The surface that the binder covered on its target, a NADAR family protein from Gammaproteobacteria, had two parts: a helical stretch rich in lysine and arginine, and a group of loops mixing aromatic and charged residues. Nothing was measured experimentally; all structures and effects on binding were computed.

Target sequence: MFRNHDPDAVLVSRADPADPLASYSKHAFHLDGEAWPSVEHYYQASKFDDPAIRDEVRNAPHPATAAKIARRRRRQVRKDWDDLKEVYMTRATYTKCRTHADVADTLIATGGKTIIETSQYDYYWGCGRDTRGRNVYGRVLTNVRNRLREKAAEP

Starting minibinder, 89 residues: GFDLDVDFSFLRNLTEAQLRDLVQDFADQFRDFLRNLGDFIRINLRDIIEIFRRTGNRELFREYMRELLREIIFAIRDFIIEFFQQHQQ

Computed backbone of the complex, before any changes:
Amino acid sequence: MFRNHDPDAVLVSRADPADPLASYSKHAFHLDGEAWPSVEHYYQASKFDDPAIRDEVRNAPHPATAAKIARRRRRQVRKDWDDLKEVYMTRATYTKCRTHADVADTLIATGGKTIIETSQYDYYWGCGRDTRGRNVYGRVLTNVRNRLREKAAEP
Amino acid sequence: GFDLDVDFSFLRNLTEAQLRDLVQDFADQFRDFLRNLGDFIRINLRDIIEIFRRTGNRELFREYMRELLREIIFAIRDFIIEFFQQHQQ
Repeated sequence: MFRNHDPDAVLVSRADPADPLASYSKHAFHLDGEAWPSVEHYYQASKFDDPAIRDEVRNAPHPATAAKIARRRRRQVRKDWDDLKEVYMTRATYTKCRTHADVADTLIATGGKTIIETSQYDYYWGCGRDTRGRNVYGRVLTNVRNRLREKAAEP
Repeated sequence: GFDLDVDFSFLRNLTEAQLRDLVQDFADQFRDFLRNLGDFIRINLRDIIEIFRRTGNRELFREYMRELLREIIFAIRDFIIEFFQQHQQ
């Protein structure tokens, strides 16, 4: 019923800014005409249509602060966000990897291994306590890994 | 047991504004946690019921329900620990 992680899996902590594969890592990039301090800033700002709220999130001094601002403005989150959130996370993660070769190299070095986000209580992005979570962040990283390999194989 | 291995002494030094911010941040993060806990419960309860429907094994059903309850309790404990550890720093 309850089970441990695959022992050969690559483990990633999405909220650890020291993990280069985290959405909280301090790897800045440009996307949608703006500079973003991290994937997390982009992700959290993308929840909002209101440009003032988007700017408030983008200008947060840290990814954790961006997330905190977004949580406090939950009533202004766009109604279709649940349908879009994986796409926005994927776009930002891919752009980060295209911008930062060391991050791209780290992700490619995971080979063909399963990638698992290890949050104990996040059942959407992570695996949760019993490894039964959806691990959507692991899927994002896997899809970006595949995309980077396809790009590298182009003539 | 249910043990909160966190040093709470920093709470004594909070200003009124810091206390209000901490309590609001707890409430906001706990809301997200409860949504995730609900998903965990839904998935695992469905599995437990399907196993019972297939096997009719009452003792196994009770054991899995106890495991689910235990995991819920520990998930709540772990959330509280992580929240306050983050706010110590």

Binder helix 2 initially set Asp21, Asp25 and Asp28 against the target's Lys68, Arg71, Arg72 and Arg74. Further along, it joined helix 3 in covering target Phe2 and the loop residues from Tyr121 to Arg132. Each variant was made by substituting binder residues in the best design so far.

## Variant 1: p.Tyr64Leu and p.Glu82Asp

Versus the starting design, the variant with p.Tyr64Leu and p.Glu82Asp in helix 3 was predicted to bind about equally well. Leu64 gave up the tyrosine's contact with target Met1, and binder Phe40 and Asn44 left target Phe2. Asp82 hydrogen-bonded to and lay against target Tyr121, which the glutamate had only grazed. Gains and losses may have cancelled, and neither substitution was kept.

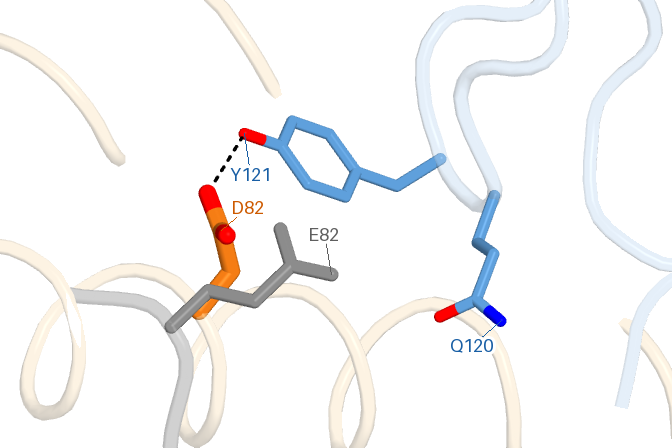
The p.Glu82Asp substitution beside target Gln120 and Tyr121, with the old side chain gray, the new one orange and target residues blue. Dashes in these pictures mark polar contacts in a single prediction; the description keeps to bonds found in a majority of the models.

## Variant 2: p.Phe74Leu

Incorporating p.Phe74Leu in helix 3 scarcely altered predicted affinity. The phenylalanine had rested on target Arg129, but the variant could not be placed reliably, so contacts did not explain this tolerance. Phe74 stayed.

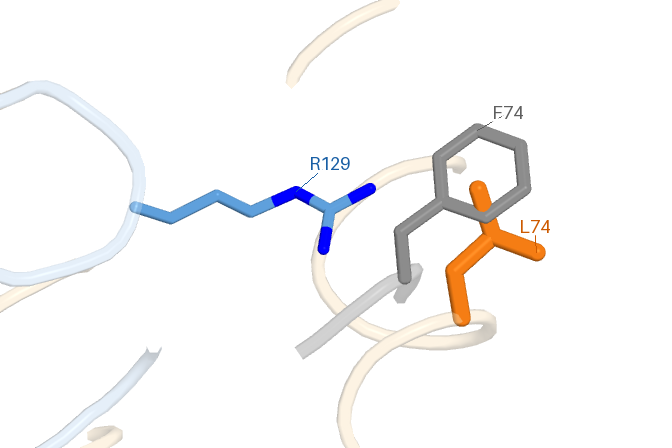
Close-up of p.Phe74Leu with target Arg129.

## Variant 3: p.Asp21Trp

Where p.Asp21Trp was made in helix 2, predicted affinity slipped. Asp21 had formed salt bridges with target Lys68 and Arg72, plus a backbone hydrogen bond to Arg72. The new binding geometry was uncertain, but removing a negative charge beside two positive ones was a plausible cost. The aspartate was retained.

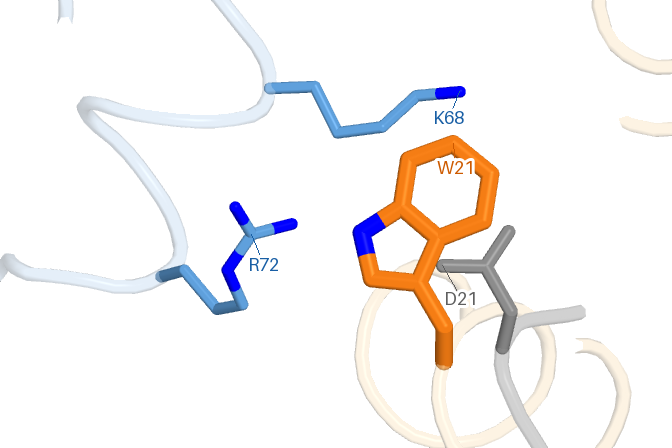
The p.Asp21Trp site with target Lys68 and Arg72.

## Variant 4: p.Asp39Ile

Compared with the starting design, p.Asp39Ile in helix 2 was predicted to bind far better. Asp39 had lacked a stable partner, whereas isoleucine packed against target Tyr123. Binder Asn36 gained packing on Tyr123 and a hydrogen bond to its backbone, and Ala75 reached target Arg129, although Tyr64 left target Met1. A branched hydrocarbon probably suited the aromatic ring better than a carboxylate, which is costly to strip of water. Ile39 was carried forward.

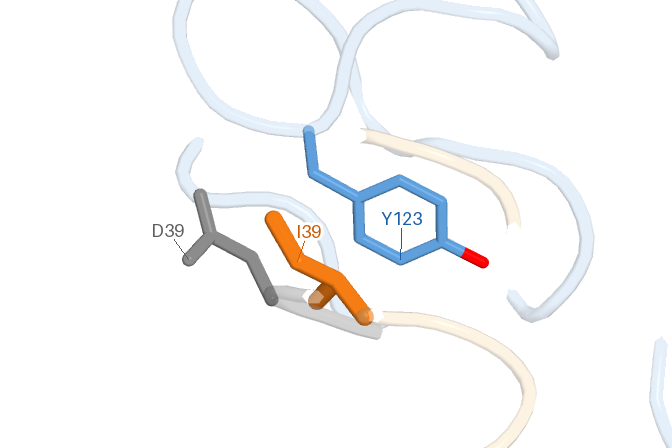
The p.Asp39Ile substitution with target Tyr123.

## Variant 5: p.Ile39Met and p.Phe74Tyr

Introducing p.Ile39Met in helix 2 and p.Phe74Tyr in helix 3 reduced modelled affinity. Met39 still met target Tyr123, and either ring at 74 only brushed target Arg129. However, binder Asn36 lost its packing on Tyr123, and Asn44 and Glu67 lost theirs on target Phe2. Flexible methionine may have seated the helix less firmly, but the two effects were inseparable. Both substitutions were dropped.

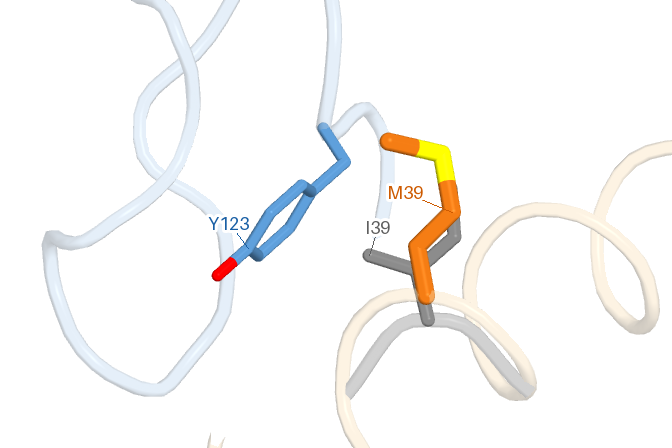
Close-up of p.Ile39Met with target Tyr123.

## Variant 6: p.Asp28Glu and p.Arg31Gln

With p.Asp28Glu and p.Arg31Gln in helix 2, computed affinity fell. Glu28 kept the salt bridge to target Arg72, but its packing shifted from Arg71 to Arg72. Gln31 hardly reached target Arg74, against which the arginine had lain. Binder Asp32 now paired with Arg74, while binder Arg35 brought another positive charge near it. Any repulsion may simply have moved, and the pair was not adopted.

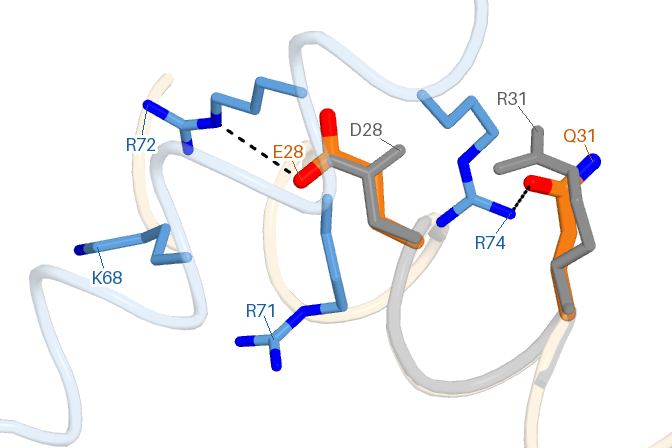
The p.Asp28Glu and p.Arg31Gln sites with target Lys68, Arg71, Arg72 and Arg74.

## Variant 7: p.Gln29Met and p.Glu67Leu

Against the best design so far, p.Gln29Met in helix 2 with p.Glu67Leu in helix 3 was expected to bind about as well. Methionine lay on target Arg71 as glutamine had, while Leu67 lost the glutamate's contact with target Phe2. That contact seemed dispensable, unless Met29 compensated. Neither substitution was taken forward here.

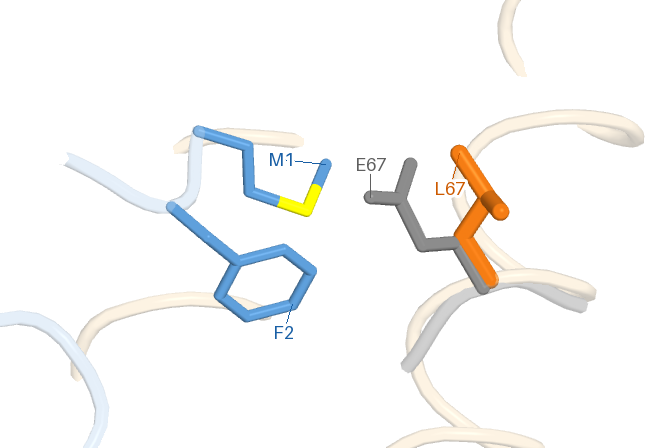
Close-up of p.Glu67Leu with target Met1 and Phe2.

## Variant 8: p.Arg31Trp and p.Phe79Arg

Incorporating p.Arg31Trp in helix 2 and p.Phe79Arg in helix 3 sharply reduced predicted affinity. Arg31 had leaned on target Arg74, and Phe79 had made a backbone hydrogen bond with target Tyr121. No dependable arrangement emerged for the variant, which was discarded. Bulk at 31, or a positive charge replacing the ring at 79, could have been responsible.

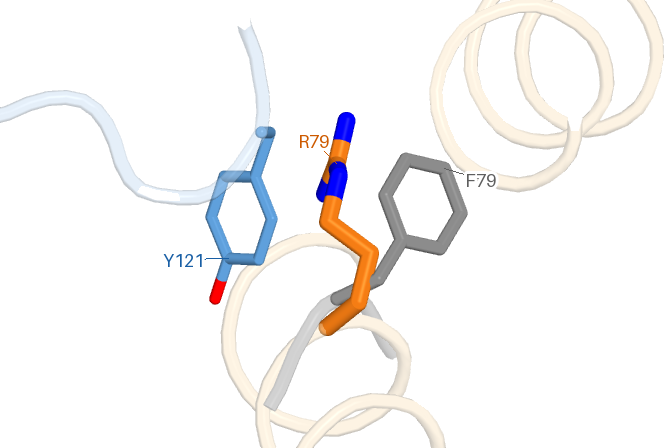
The p.Phe79Arg substitution with target Tyr121.

## Variant 9: p.Ala27Pro and p.Ile39Asp

When p.Ala27Pro and p.Ile39Asp were made in helix 2, modelled affinity declined. Neither residue at 27 engaged the target steadily, and Asp39 lost the packing on target Tyr123. Binder Asn36 also lost its hydrogen bond to Tyr123, Asp28 its salt bridge to target Arg72, and Glu67 its contact with target Phe2. This agreed with variant 4, although proline may also have distorted the helix. Ala27 and Ile39 remained.

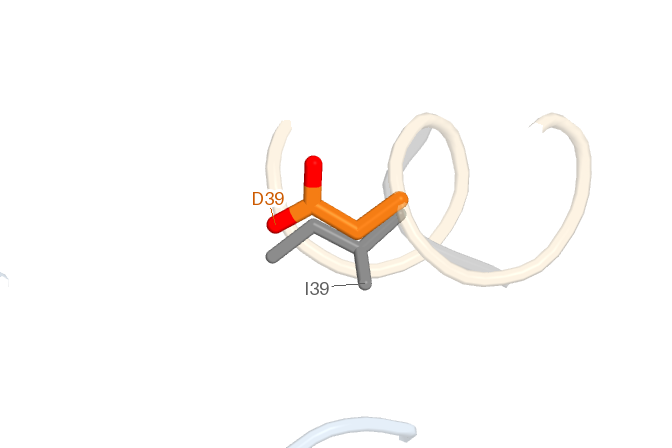
Close-up of p.Ile39Asp, with the old binder laid onto the new pose and no target residue near enough to draw.

## Variant 10: p.Asp25Phe and p.Glu71Gln

Versus the best design so far, p.Asp25Phe in helix 2 with p.Glu71Gln in helix 3 was predicted to bind far worse. Asp25 had touched target Lys68 and paired with Arg71; Glu71 had touched target Phe2 and paired with Arg129. Neither neutral replacement could form a salt bridge, a likely penalty, but the new contacts were uncertain and neither substitution was isolated. Both were set aside.

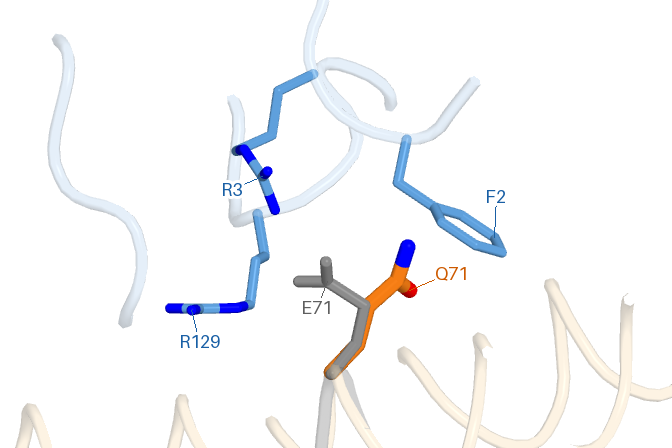
The p.Glu71Gln site with target Phe2, Arg3 and Arg129, the variant overlaid on the earlier design's pose.

## Variant 11: p.Asn36Val and p.Asp78Phe

Adding p.Asn36Val in helix 2 and p.Asp78Phe in helix 3 greatly lowered computed affinity. Asn36 had nestled against target Tyr121, Asp122 and Tyr123, hydrogen-bonding to both tyrosine backbones, and Asp78 had formed a salt bridge with target Arg129. The variant's placement was unresolved, but nonpolar side chains could supply neither polar interaction, which probably contributed. It was not kept.

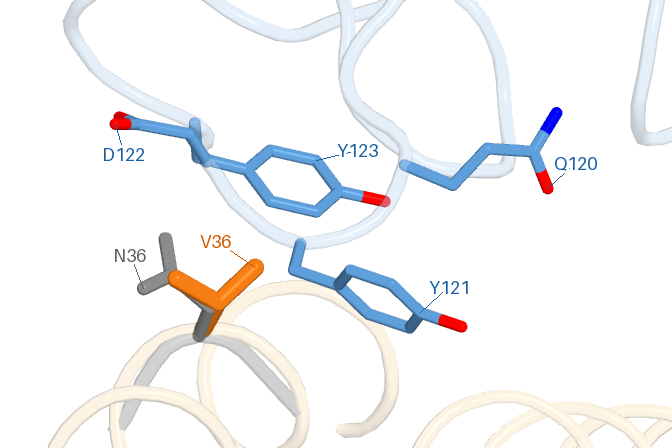
The p.Asn36Val site with target Gln120 to Tyr123, the variant overlaid on the earlier design's pose.

## Variant 12: p.Glu82Asp

Where p.Glu82Asp was made alone in helix 3, predicted affinity was essentially preserved. The shorter acid only skimmed target Tyr121, on which glutamate had rested, while binder Ile48, Tyr64 and Glu67 gained contact with target Met1. Either acid appeared acceptable, and the best design so far was unchanged.

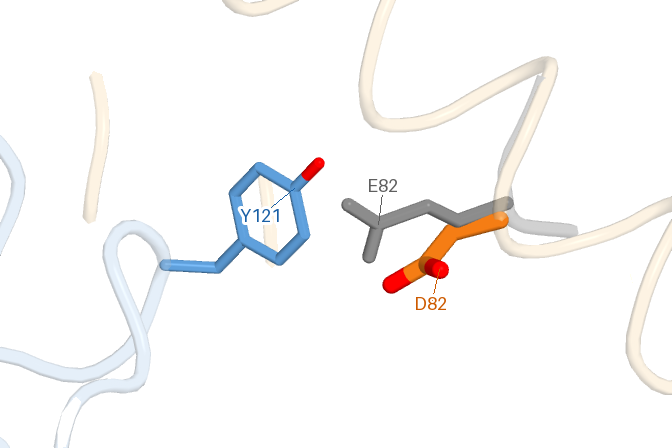
Close-up of p.Glu82Asp with target Tyr121.

## Variant 13: p.Arg31Asp

Relative to the best design so far, p.Arg31Asp in helix 2 was predicted to bind worse. Arginine had packed against target Arg74 despite their like charges, and aspartate formed a salt bridge instead. Charge pairing therefore did not explain the result; the long side chain's packing may have mattered more. Arg31 was retained.

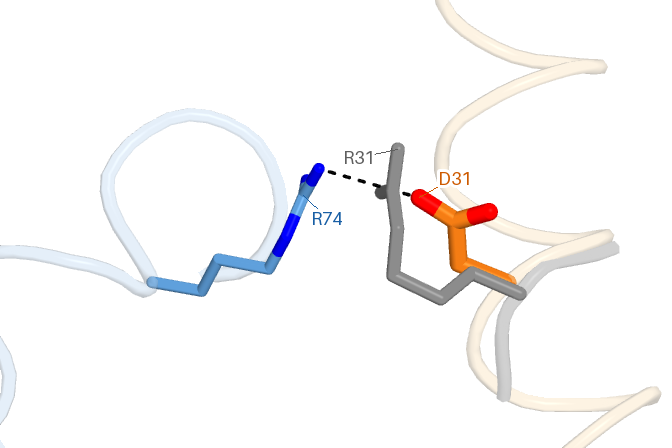
The p.Arg31Asp substitution with target Arg74.

## Variant 14: p.Ile43Asn and p.Glu82Asp

Incorporating p.Ile43Asn in helix 2 and p.Glu82Asp in helix 3 boosted predicted affinity. Asn43 preserved isoleucine's contact with target Arg132 and added a hydrogen bond to target Asp130. At 82, a hydrogen bond replaced packing on target Tyr121. Binder Asn44 lost a hydrogen bond to Arg132, and Glu67 left target Phe2. Since p.Glu82Asp alone had been neutral, the amide at 43 probably drove the gain, perhaps jointly with Asp82. Both were carried forward.

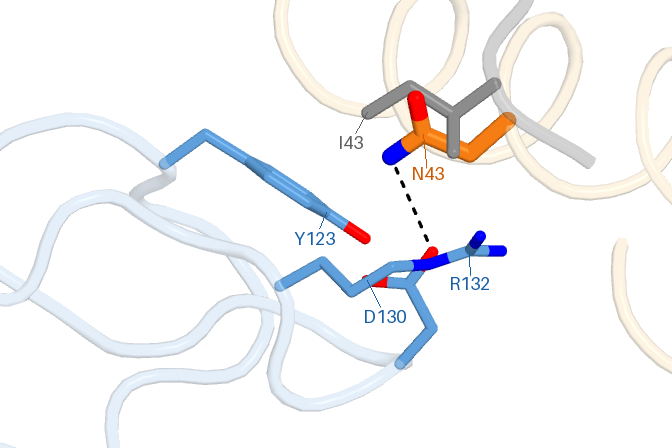
Close-up of p.Ile43Asn with target Tyr123, Asp130 and Arg132.

## Variant 15: p.Gln29Met and p.Phe79Trp

With p.Gln29Met in helix 2 and p.Phe79Trp in helix 3, modelled affinity climbed. Met29 maintained the contact with target Arg71. Trp79 kept the backbone hydrogen bond to target Tyr121 and added packing against it, as did binder Asp82. The larger ring plausibly covered the tyrosine better, though neither substitution was tested alone. Both were adopted.

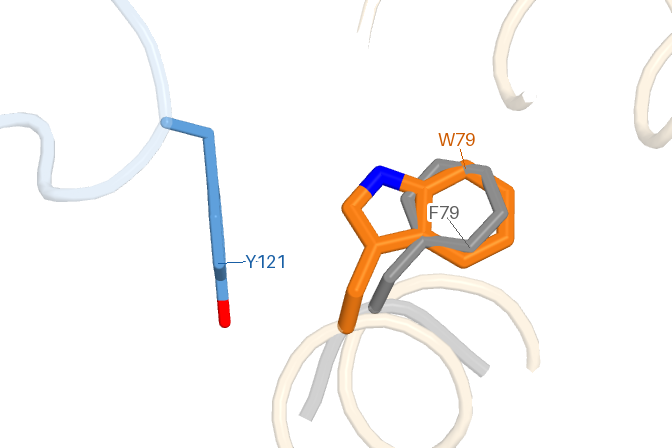
The p.Phe79Trp substitution with target Tyr121.

## Variant 16: p.Asn44Leu

Versus the best design so far, p.Asn44Leu in helix 2 was predicted to bind better. Leucine exchanged the asparagine's hydrogen bond to target Asp130 for packing against target Phe2, and binder Glu71 lost its salt bridge to target Arg129. With binder Asn43 still bonded to Asp130, covering the aromatic ring apparently outweighed both losses. Leu44 was kept.

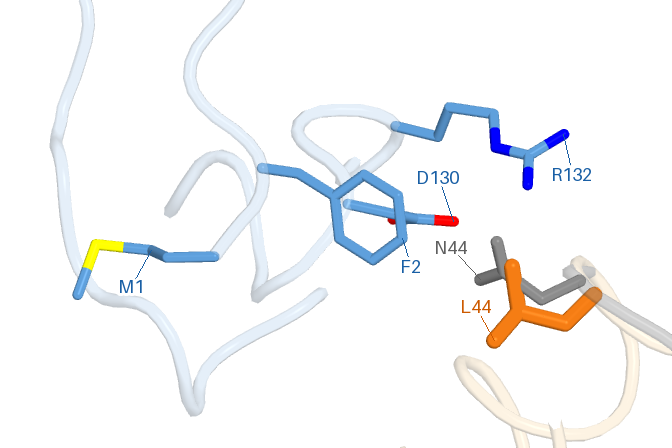
Close-up of p.Asn44Leu with target Met1, Phe2, Asp130 and Arg132.

## The resulting design and the target's preferences

Variant 16 was the best design overall and was predicted to bind far better than the start. It combined p.Gln29Met, p.Asp39Ile, p.Ile43Asn, p.Asn44Leu, p.Phe79Trp and p.Glu82Asp in a confidently modelled interface.

Final sequence: GFDLDVDFSFLRNLTEAQLRDLVQDFADMFRDFLRNLGIFIRNLLRDIIEIFRRTGNRELFREYMRELLREIIFAIRDWIIDFFQQHQQ

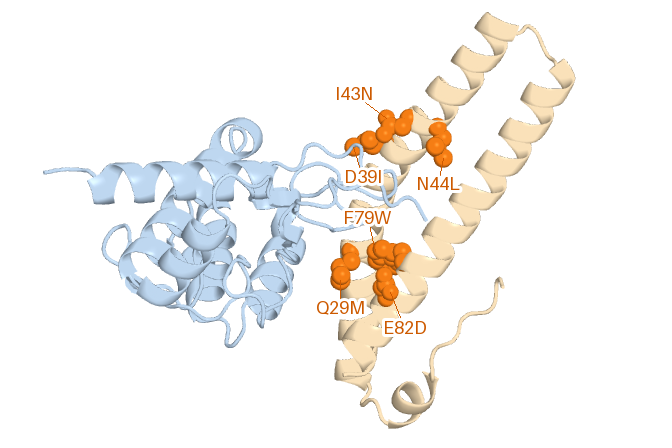
The whole final complex, with the target pale blue, the binder pale orange and side chains that differ from the start as orange spheres.

Opposite the target's aromatic residues, the predictions favored hydrophobic side chains: isoleucine at 39 against Tyr123 above all, leucine at 44 against Phe2 and, less certainly, tryptophan at 79 against Tyr121. Binder Phe33 and Phe40 shared this surface but were never varied. Small amides appeared to suit the loops' polar groups, with binder Asn36 bonding to the tyrosine backbones and Asn43 to target Asp130.

Opposite the target's positive charges, the predictions favored keeping aspartate at binder positions 21, 25, 28 and 78, although only Asp21 was tested alone. They also preferred arginine to aspartate at 31, so nearby like charges were not reason enough for a substitution. Position 74 tolerated leucine, and 82 either acid. The changes to avoid, on this partly paired evidence, were aromatic replacements for the salt-bridging aspartates, a charge at 39 or 79, loss of the amide at 36, and proline within helix 2.